# An antibody Fv against a bacterial aromatic ring hydroxylase

The target was a bacterial aromatic ring hydroxylase, possibly a single domain of it.

Target sequence: MVKKEDVMAKLKEVIDPEIGFSIVDLGLIYNVDIQNQGKKIVVDMTLTVKGCPLQYALTNMAKQKVEELEGVEEAVINLVWDPPWNPSMISDELKKRFGYATEDGK

Starting Fv: VH: EVKLVESGGGLVQPGGSLSLSCAASGFTFSNEFMTWVRQPPGKALEWLALIRNKENGDTTEYSASVKGRFTISRDNSQSILYLQMNALRAEDSATYYCTRFSILTFGIDYWGQGTTLTVSS VL: DIQMTQSPASLSVSVGETVTITCRATKNISNLLAWYQQKQGRSPQLLVYAASDLADGVPSRFSGSGSGTQFSLRINSLQSEDFGNYYCQHTEIRSSTFGGGTKLEIK

The two are predicted to dock like this:
């Protein structure tokens, strides 16, 4: 059965074409809900700016990537705006890559 | 310590060309987005151009005021940012700043000290 | 394109006062707004990013607020070193604009 970690690994393959890093590393994934015994995946996703002209392309890429997982019949990508995205949501892994302090206190 | 040092400013006649350069040190240059910002004497800051990092293929963006006349580029092996300026006009007279745009803050976190371009007949 | 309208254009105040500078965008820019301080004869320096986050080394008397189209920079207990020019910036990657600036003078 598909696990949340499997879904996140697939979402990490989706690259924001403006910034060049994955939507996972940018902190754009707010929630992953596995439904219907792993057959349906619901993803709450945001963007860096509301009304981004690339939003359809990014959500479609995310849907397609999640639907590549064995056993998944449908992925639903919900665009959400609360809380608004903030650069502090960028992953600790990416922050360490640029030499910034992480939220885990090291 | 992050340092950005611009050079290449000077006096140019209208219609002329000039190339600015910016030597970067103290950080992994190829990982960072870079921009050029100018400031005419006594006036506000104006964003001109952005170049993405090497991972994104050094792709570029321009303000409408300079698109088609100015070209931002980078040499990642030497850590140098460039601005080629063609078809210069009097209104291009300004101090030009090399800047680092941080994707971790979405802000310009480092500025060079600037180099001055004067376009006059 | 997005225009950034900054007000007031200039302000003359005394040390110890609290000042507020505003910046208005012509469309929703979420929190992608930065504030810069530029002292005379020097390069700008980042004060605030993402509308409300202080840059490293910026004193806590500075604070940013707002989202969407309306933003503010507040300076509590103004110090003599705070005079200079202040600029807001819409910080989207494909296009960016600065406000017209605010000159802060010590009375």
């Amino acid at each position: 059965m598909v696990k949340k970690e499997d879904v996140m690994a697939k979402l990490k393959e989706v690259i924001d074409p403006e910034i060049g890093f994955s939507i996972v590393d940018l902190g754009l994934i707010y929630n992953v809900d596995i439904q219907n015994q792993g057959k349906k995946i619901v993803v709450d996703m945001t963007l860096t700016v509301k009304g981004c002209p690339l939003q359809y392309a990014l959500t479609n890429m995310a849907k397609q990537k999640v639907e590549e997982l064995e056993g998944v019949e449908e992925a639903v990508i919900n665009l959400v705006w609360d809380p608004p995205w903030n650069p502090s949501m960028i992953s600790d892994e990416l922050k360490k890559r640029f030499g910034y302090a992480t939220e885990d206190g090291k | 310590e992050v340092k950005l040092v611009e050079s290449g400013g000077g006096l140019v006649q209208p219609g002329g060309s000039l190339s600015l350069s910016c030597a970067a040190s103290g950080f992994t240059f190829s990982n960072e987005f870079m921009t050029w910002v100018r400031q005419p004497p006594g006036k506000a800051l104006e964003w001109l151009a952005l170049i993405r990092n090497k991972e994104n293929g050094d792709t570029t963006e321009y303000s409408a005021s300079v698109k088609g006349r100015f070209t931002i580029s980078r040499d990642n092996s030497q850590s140098i940012l460039y601005l080629q300026m063609n078809a210069l006009r009097a209104e291009d007279s300004a101090t030009y700043y090399c800047t680092r745009f941080s994707i971790l803050t979405f802000g310009i976190d480092y500025w060079g000290q600037g180099t001055t371009l004067t376009v006059s007949s | 394109d997005i225009q950034m309208t900054q007000s007031p254009a200039s302000l003359s105040v005394s040390v110890g006062e609290t000042v507020t500078i505003t910046c208005r965008a012509t469309k929703n820019i979420s929190n992608l707004l930065a504030w810069y301080q530029q002292k005379q004869g020097r390069s700008p320096q980042l004060l605030v990013y993402a509308a409300s986050d202080l840059a490293d080394g910026v004193p806590s008397r500075f604070s940013g607020s707002g989202s969407g189209t309306q933003f503010s920079l507040r300076i509590n207990s103004l110090q003599s070193e705070d005079f200079g020019n202040y600029y807001c910036q819409h910080t989207e990657i494909r296009s960016s604009t600065f406000g017209g600036g605010t000159k802060l003078e010590i009375k």

The site combined hydrophobic loop residues (I19, F21, V49, W85, I90, Y100) with helical ones (P87, L94, F98), alongside charged E18, K50, K95 and R97. Target residues carry no prefix here; binder residues are marked H: or L: for the heavy or light chain and numbered sequentially along each. All structures and outcomes were computed, not measured. Each variant was built on the best design so far, called the template.

## CDR-L3 and the heavy-chain loops

Variant 1 swapped E to L at position L:92, which was predicted to make binding tighter. The glutamate had packed on V49 but sat close to E18, another negative charge. Leucine kept the V49 contact and presumably relieved the repulsion. This became the template.

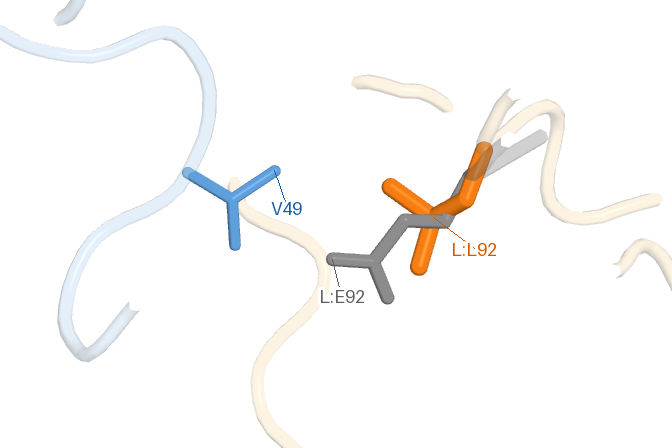
E to L at position L:92 beside V49, with the old side chain gray, the new one orange and the target blue. Here and below, any dashes link polar atoms that lie close in one sampled model; the text follows the consensus of the predictions, so the two can differ.

Variant 2 combined I to L at position H:103 with R to K at position L:94, and its predicted binding trailed the template's by far. H:I103 had rested on F21 and F98, and L:R94 on E18. Although both swaps were conservative, the complex could no longer be modelled reliably, and neither could be blamed alone.

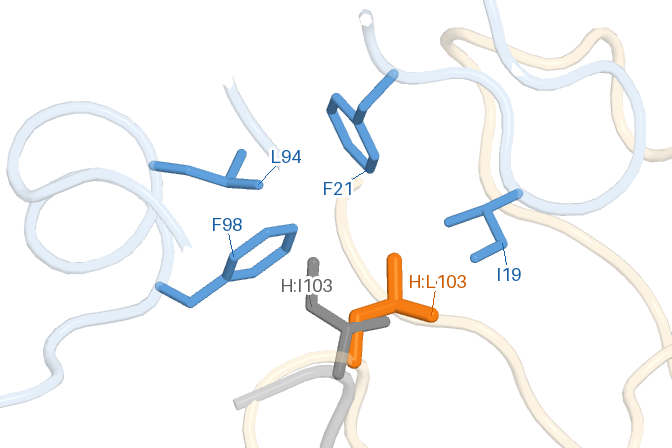
I to L at position H:103, with I19, F21, L94 and F98.

With S to N at position H:102, variant 3 was expected to have severely compromised binding. The serine had only grazed Y100. A larger amide may have fitted poorly within CDR-H3, but no dependable pose emerged to show this.

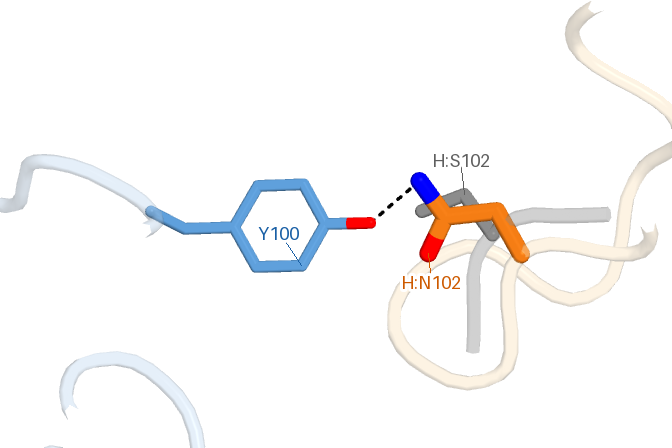
S to N at position H:102, with Y100.

Variant 4, N to H at position H:56, was predicted to underperform the template by a wide margin. The asparagine had lain against G20, where the target offered only backbone. A ring may have been too bulky there, though the variant's placement was too uncertain to tell.

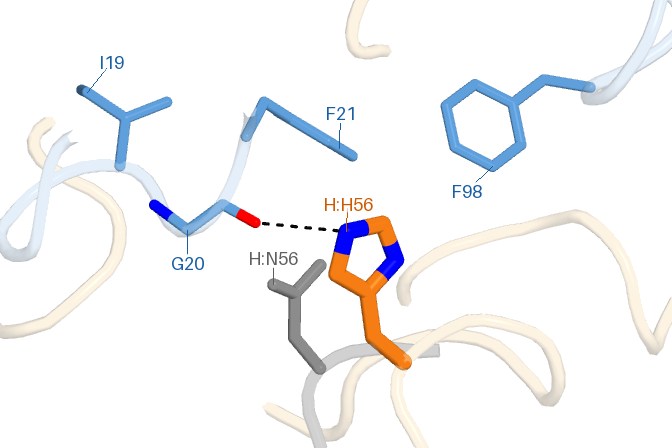
N to H at position H:56, with I19, G20, F21 and F98.

Adding T to V at position H:105 and I to L at position H:108, in variant 5, made little difference to predicted binding. Threonine and valine both just brushed P87, and neither residue at H:108 held a steady contact. The template was unchanged.

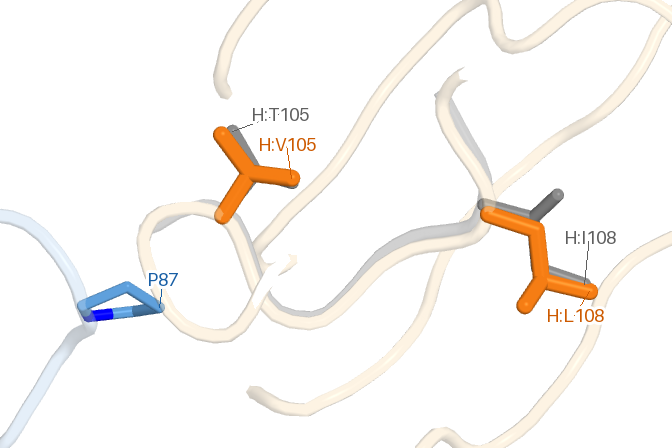
T to V at position H:105 and I to L at position H:108, with P87.

Variant 6 carried R to Y at position L:94, and its modelled binding fell far behind the template's. Arginine had packed against E18, while tyrosine gave no trustworthy pose. Losing a positive charge near that acid may have mattered, although variant 2 had kept the charge and, with its second swap, also fared badly.

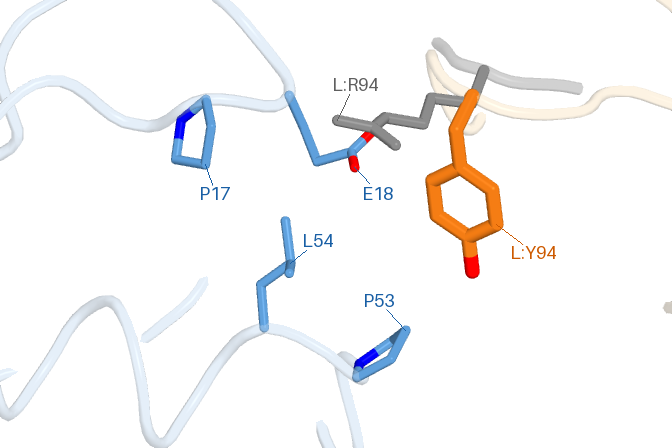
R to Y at position L:94, with P17, E18, P53 and L54.

## The first CDR of each chain

With L to K at position L:32, variant 7 was expected to bind more weakly. Leucine had packed on V49, whereas lysine lay against T48 and W85. It formed no salt bridge, so its charge may have entered the interface uncompensated.

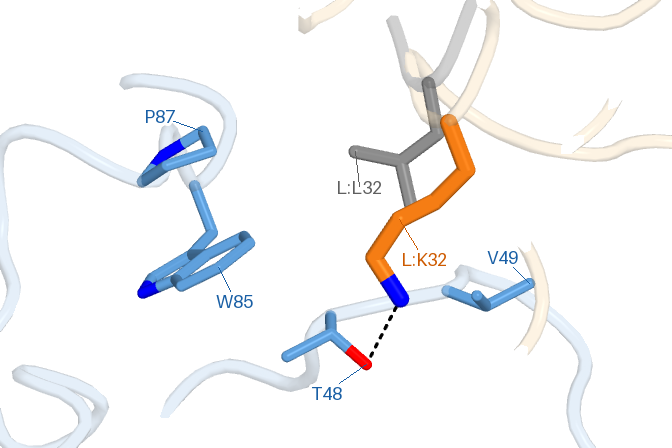
L to K at position L:32, with T48, V49, W85 and P87.

Variant 8, N to D at position H:31, greatly underperformed the template in the prediction. The asparagine had packed on F98, and with aspartate the binder could not be placed with confidence. The two are similar in shape, which suggested that a negative charge was unwelcome beside the aromatic ring.

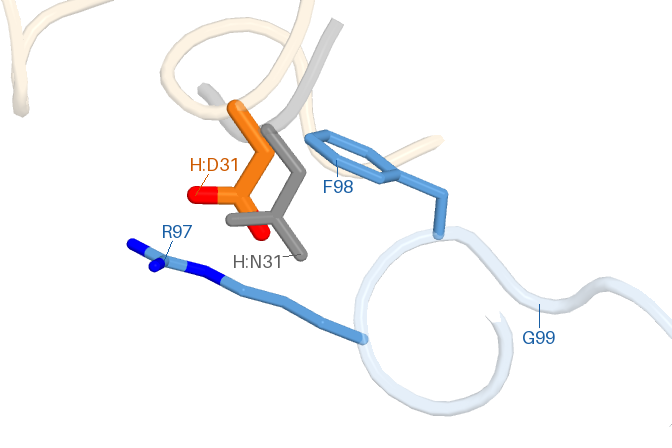
N to D at position H:31, with R97, F98 and G99.

Introducing L to R at position L:32, in variant 9, was predicted to tighten binding. In place of leucine's V49 contact, arginine made a salt bridge with E18 and a hydrogen bond to T48. Its longer reach and extra hydrogen-bond donors probably explained the contrast with lysine. Elsewhere, L:S30 gained packing on V49 and a hydrogen bond to the K50 backbone, L:R94 bonded to the P17 backbone, and H:N31 left F98. This became the template.

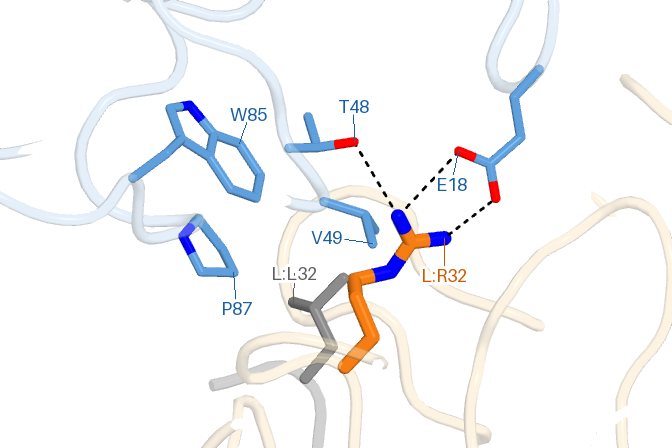
L to R at position L:32, with E18, T48, V49, W85 and P87.

## Around F21 and K50

Variant 10 paired N to R at position H:53 with T to H at position H:105, and its computed binding trailed the template's. H:N53 had skimmed F21 and F98. Arginine packed on F21 and, like H:N56, gained a hydrogen bond to the G20 backbone, but it also approached the like-charged R97. H:105 still only brushed P87. The L:R32 salt bridge and the bond from L:R94 to P17 disappeared. Repulsion and these losses may have outweighed the gains, but the swaps were not tested separately.

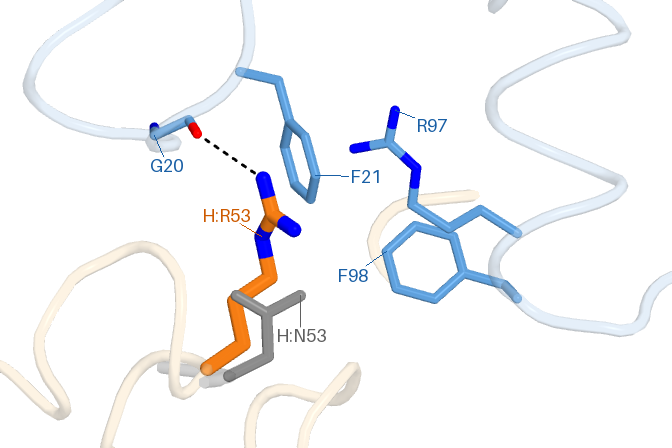
N to R at position H:53, with G20, F21, R97 and F98.

With N to E at position L:28, variant 11 was expected to show improved binding. Asparagine had scarcely reached V49 and K50. Glutamate packed on K50, and L:R32 gained contact with V49. Opposite charges plausibly helped, although no salt bridge to K50 appeared. This became the template.

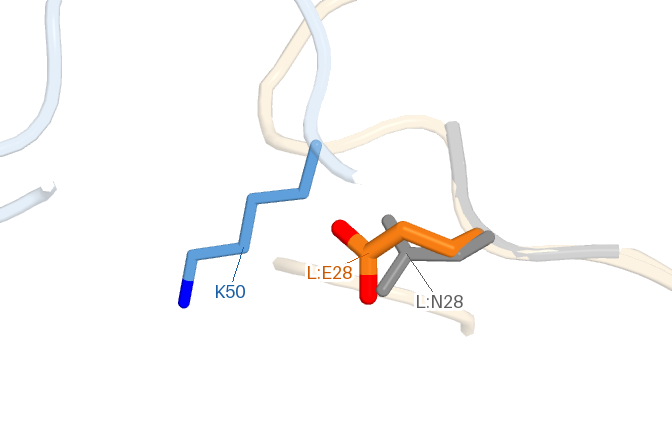
N to E at position L:28, with K50.

Variant 12, I to T at position H:103, stood far below the template in predicted binding. Isoleucine had spanned F21 and F98, but the smaller, polar threonine kept only F21. H:E55 also lost its packing on F21, and L:D53 its hydrogen bond to N86. The aromatic pair appeared to favor isoleucine's nonpolar bulk, and perhaps its particular shape, given variant 2.

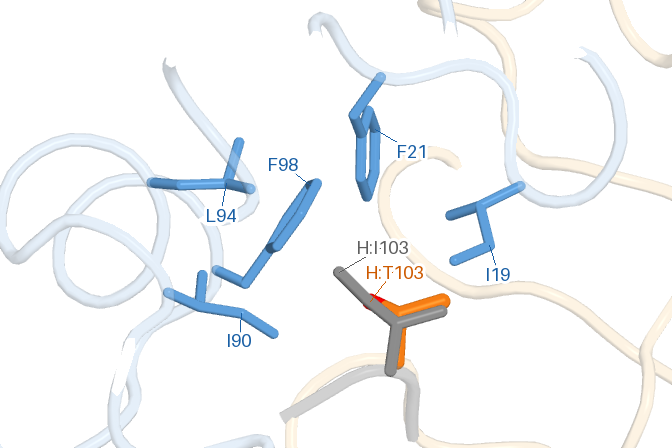
I to T at position H:103, with I19, F21, I90, L94 and F98.

## Polar contacts and the periphery

Adding F to E at position H:27, in variant 13, left predicted binding about the same. Neither side chain made a lasting target contact, which probably explained the tolerance for so large a chemical change. The swap was not kept.

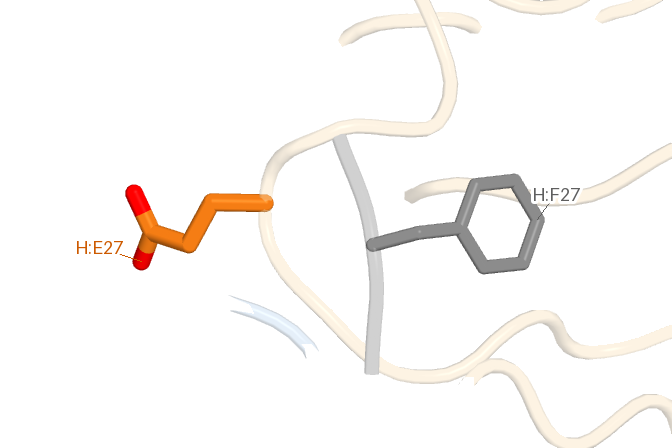
F to E at position H:27, with the old binder laid onto the new pose and no target residue near enough to draw.

Variant 14 carried R to H at position H:52, and its modelled binding resembled the template's. Arginine's hydrogen bond to the E18 backbone gave way to faint contact with E18 and I19. A new bond from H:N56 to the I19 backbone may have compensated. The template retained arginine.

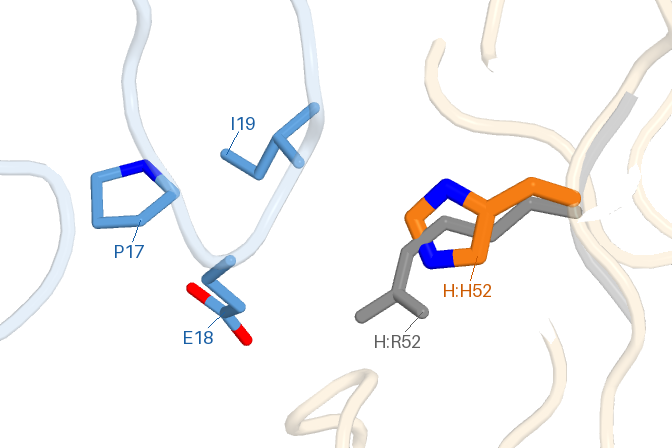
R to H at position H:52, with P17, E18 and I19.

When N to D at position H:31 was made on the current template, as variant 15, binding was expected to suffer. Here asparagine had hydrogen-bonded to the R97 backbone, while aspartate only grazed R97 and F98. Aspartate's side chain cannot donate a hydrogen bond, a possible further reason why both templates favored the neutral amide.

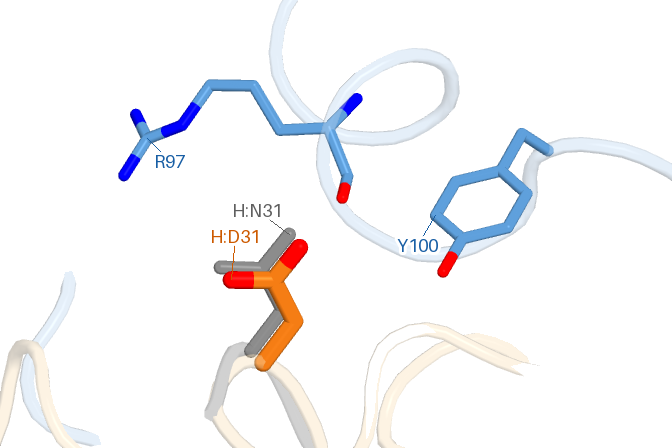
N to D at position H:31, with R97 and Y100.

Variant 16, D to S at position L:53, roughly matched the template in the prediction. Aspartate's hydrogen bond to N86 vanished and serine found no stable partner, suggesting that this bond contributed little. The swap was not carried forward.

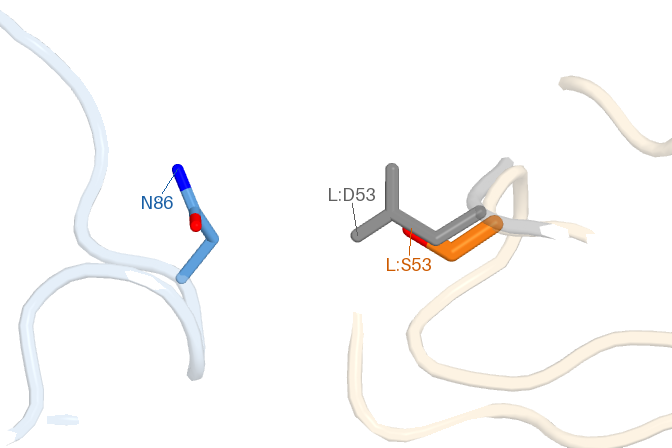
D to S at position L:53, with N86.

## CDR-H2 and CDR-H3

Adding N to L at position H:53 and L to F at position H:104, in variant 17, was predicted to make binding tighter. H:L53 packed on F21 and F98, which asparagine had only skimmed. H:F104 kept leucine's contacts with I90, K95 and F98 and added L94 and Y100. H:E32 gained a hydrogen bond to Y100, and H:N56 traded packing on G20 for a bond to its backbone. Meanwhile H:N31 lost its bond to R97, and H:I103 its packing on F98. Fuller coverage of the hydrophobic patch was the likely benefit, though neither swap could be credited alone. This became the template.

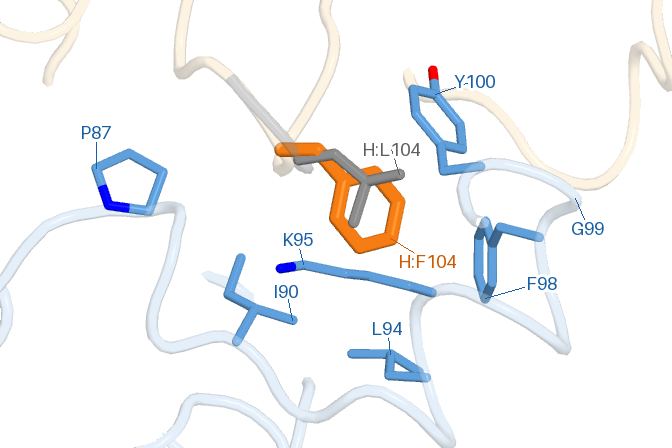
L to F at position H:104, with P87, I90, L94, K95, F98, G99 and Y100.

Variant 18 carried Y to K at position H:110, and its computed binding was similar to the template's. Neither residue engaged the target consistently, and the swap was not kept.

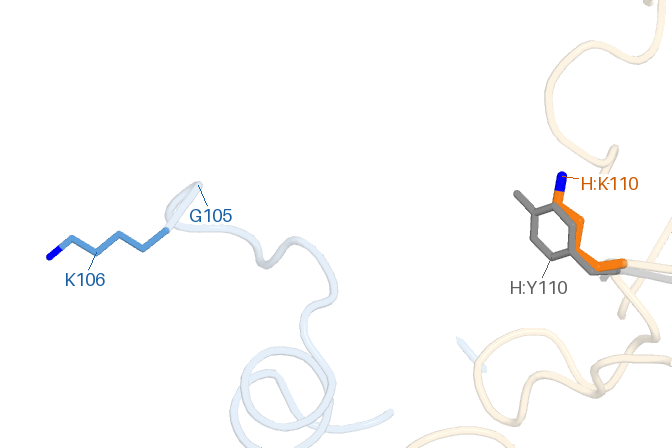
Y to K at position H:110, with G105 and K106.

## The whole interface

The best design was variant 17, with a confidently modelled interface and far better predicted binding than the start. It carried five new residues: L:E28, L:R32, L:L92, H:L53 and H:F104.

Final Fv: VH: EVKLVESGGGLVQPGGSLSLSCAASGFTFSNEFMTWVRQPPGKALEWLALIRLKENGDTTEYSASVKGRFTISRDNSQSILYLQMNALRAEDSATYYCTRFSIFTFGIDYWGQGTTLTVSS VL: DIQMTQSPASLSVSVGETVTITCRATKEISNRLAWYQQKQGRSPQLLVYAASDLADGVPSRFSGSGSGTQFSLRINSLQSEDFGNYYCQHTLIRSSTFGGGTKLEIK

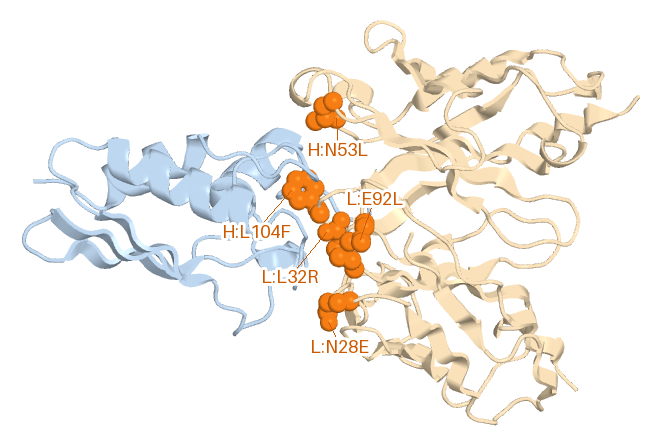
The final complex, with the target pale blue, the binder pale orange and side chains that differ from the start as orange spheres.

On the heavy chain, the predictions favored hydrophobic side chains over F21, F98 and their neighbors: isoleucine at H:103, and leucine at H:53 together with phenylalanine at H:104. H:F106 covered I19, W85 and P87 but was never varied. On the light chain, they favored side chains suited to the local charges: arginine at L:32 to reach E18 and T48, glutamate at L:28 beside K50, and neutral leucine at L:92 against V49.

They also favored keeping asparagine at H:31 and H:56, serine at H:102 and arginine at L:94, although the last two were not among the final design's main contacts. They argued against an acid next to E18 or at H:31, lysine at L:32 and threonine at H:103, and more tentatively against a positive charge near R97. Swaps at positions with no steady target contact brought no predicted gain.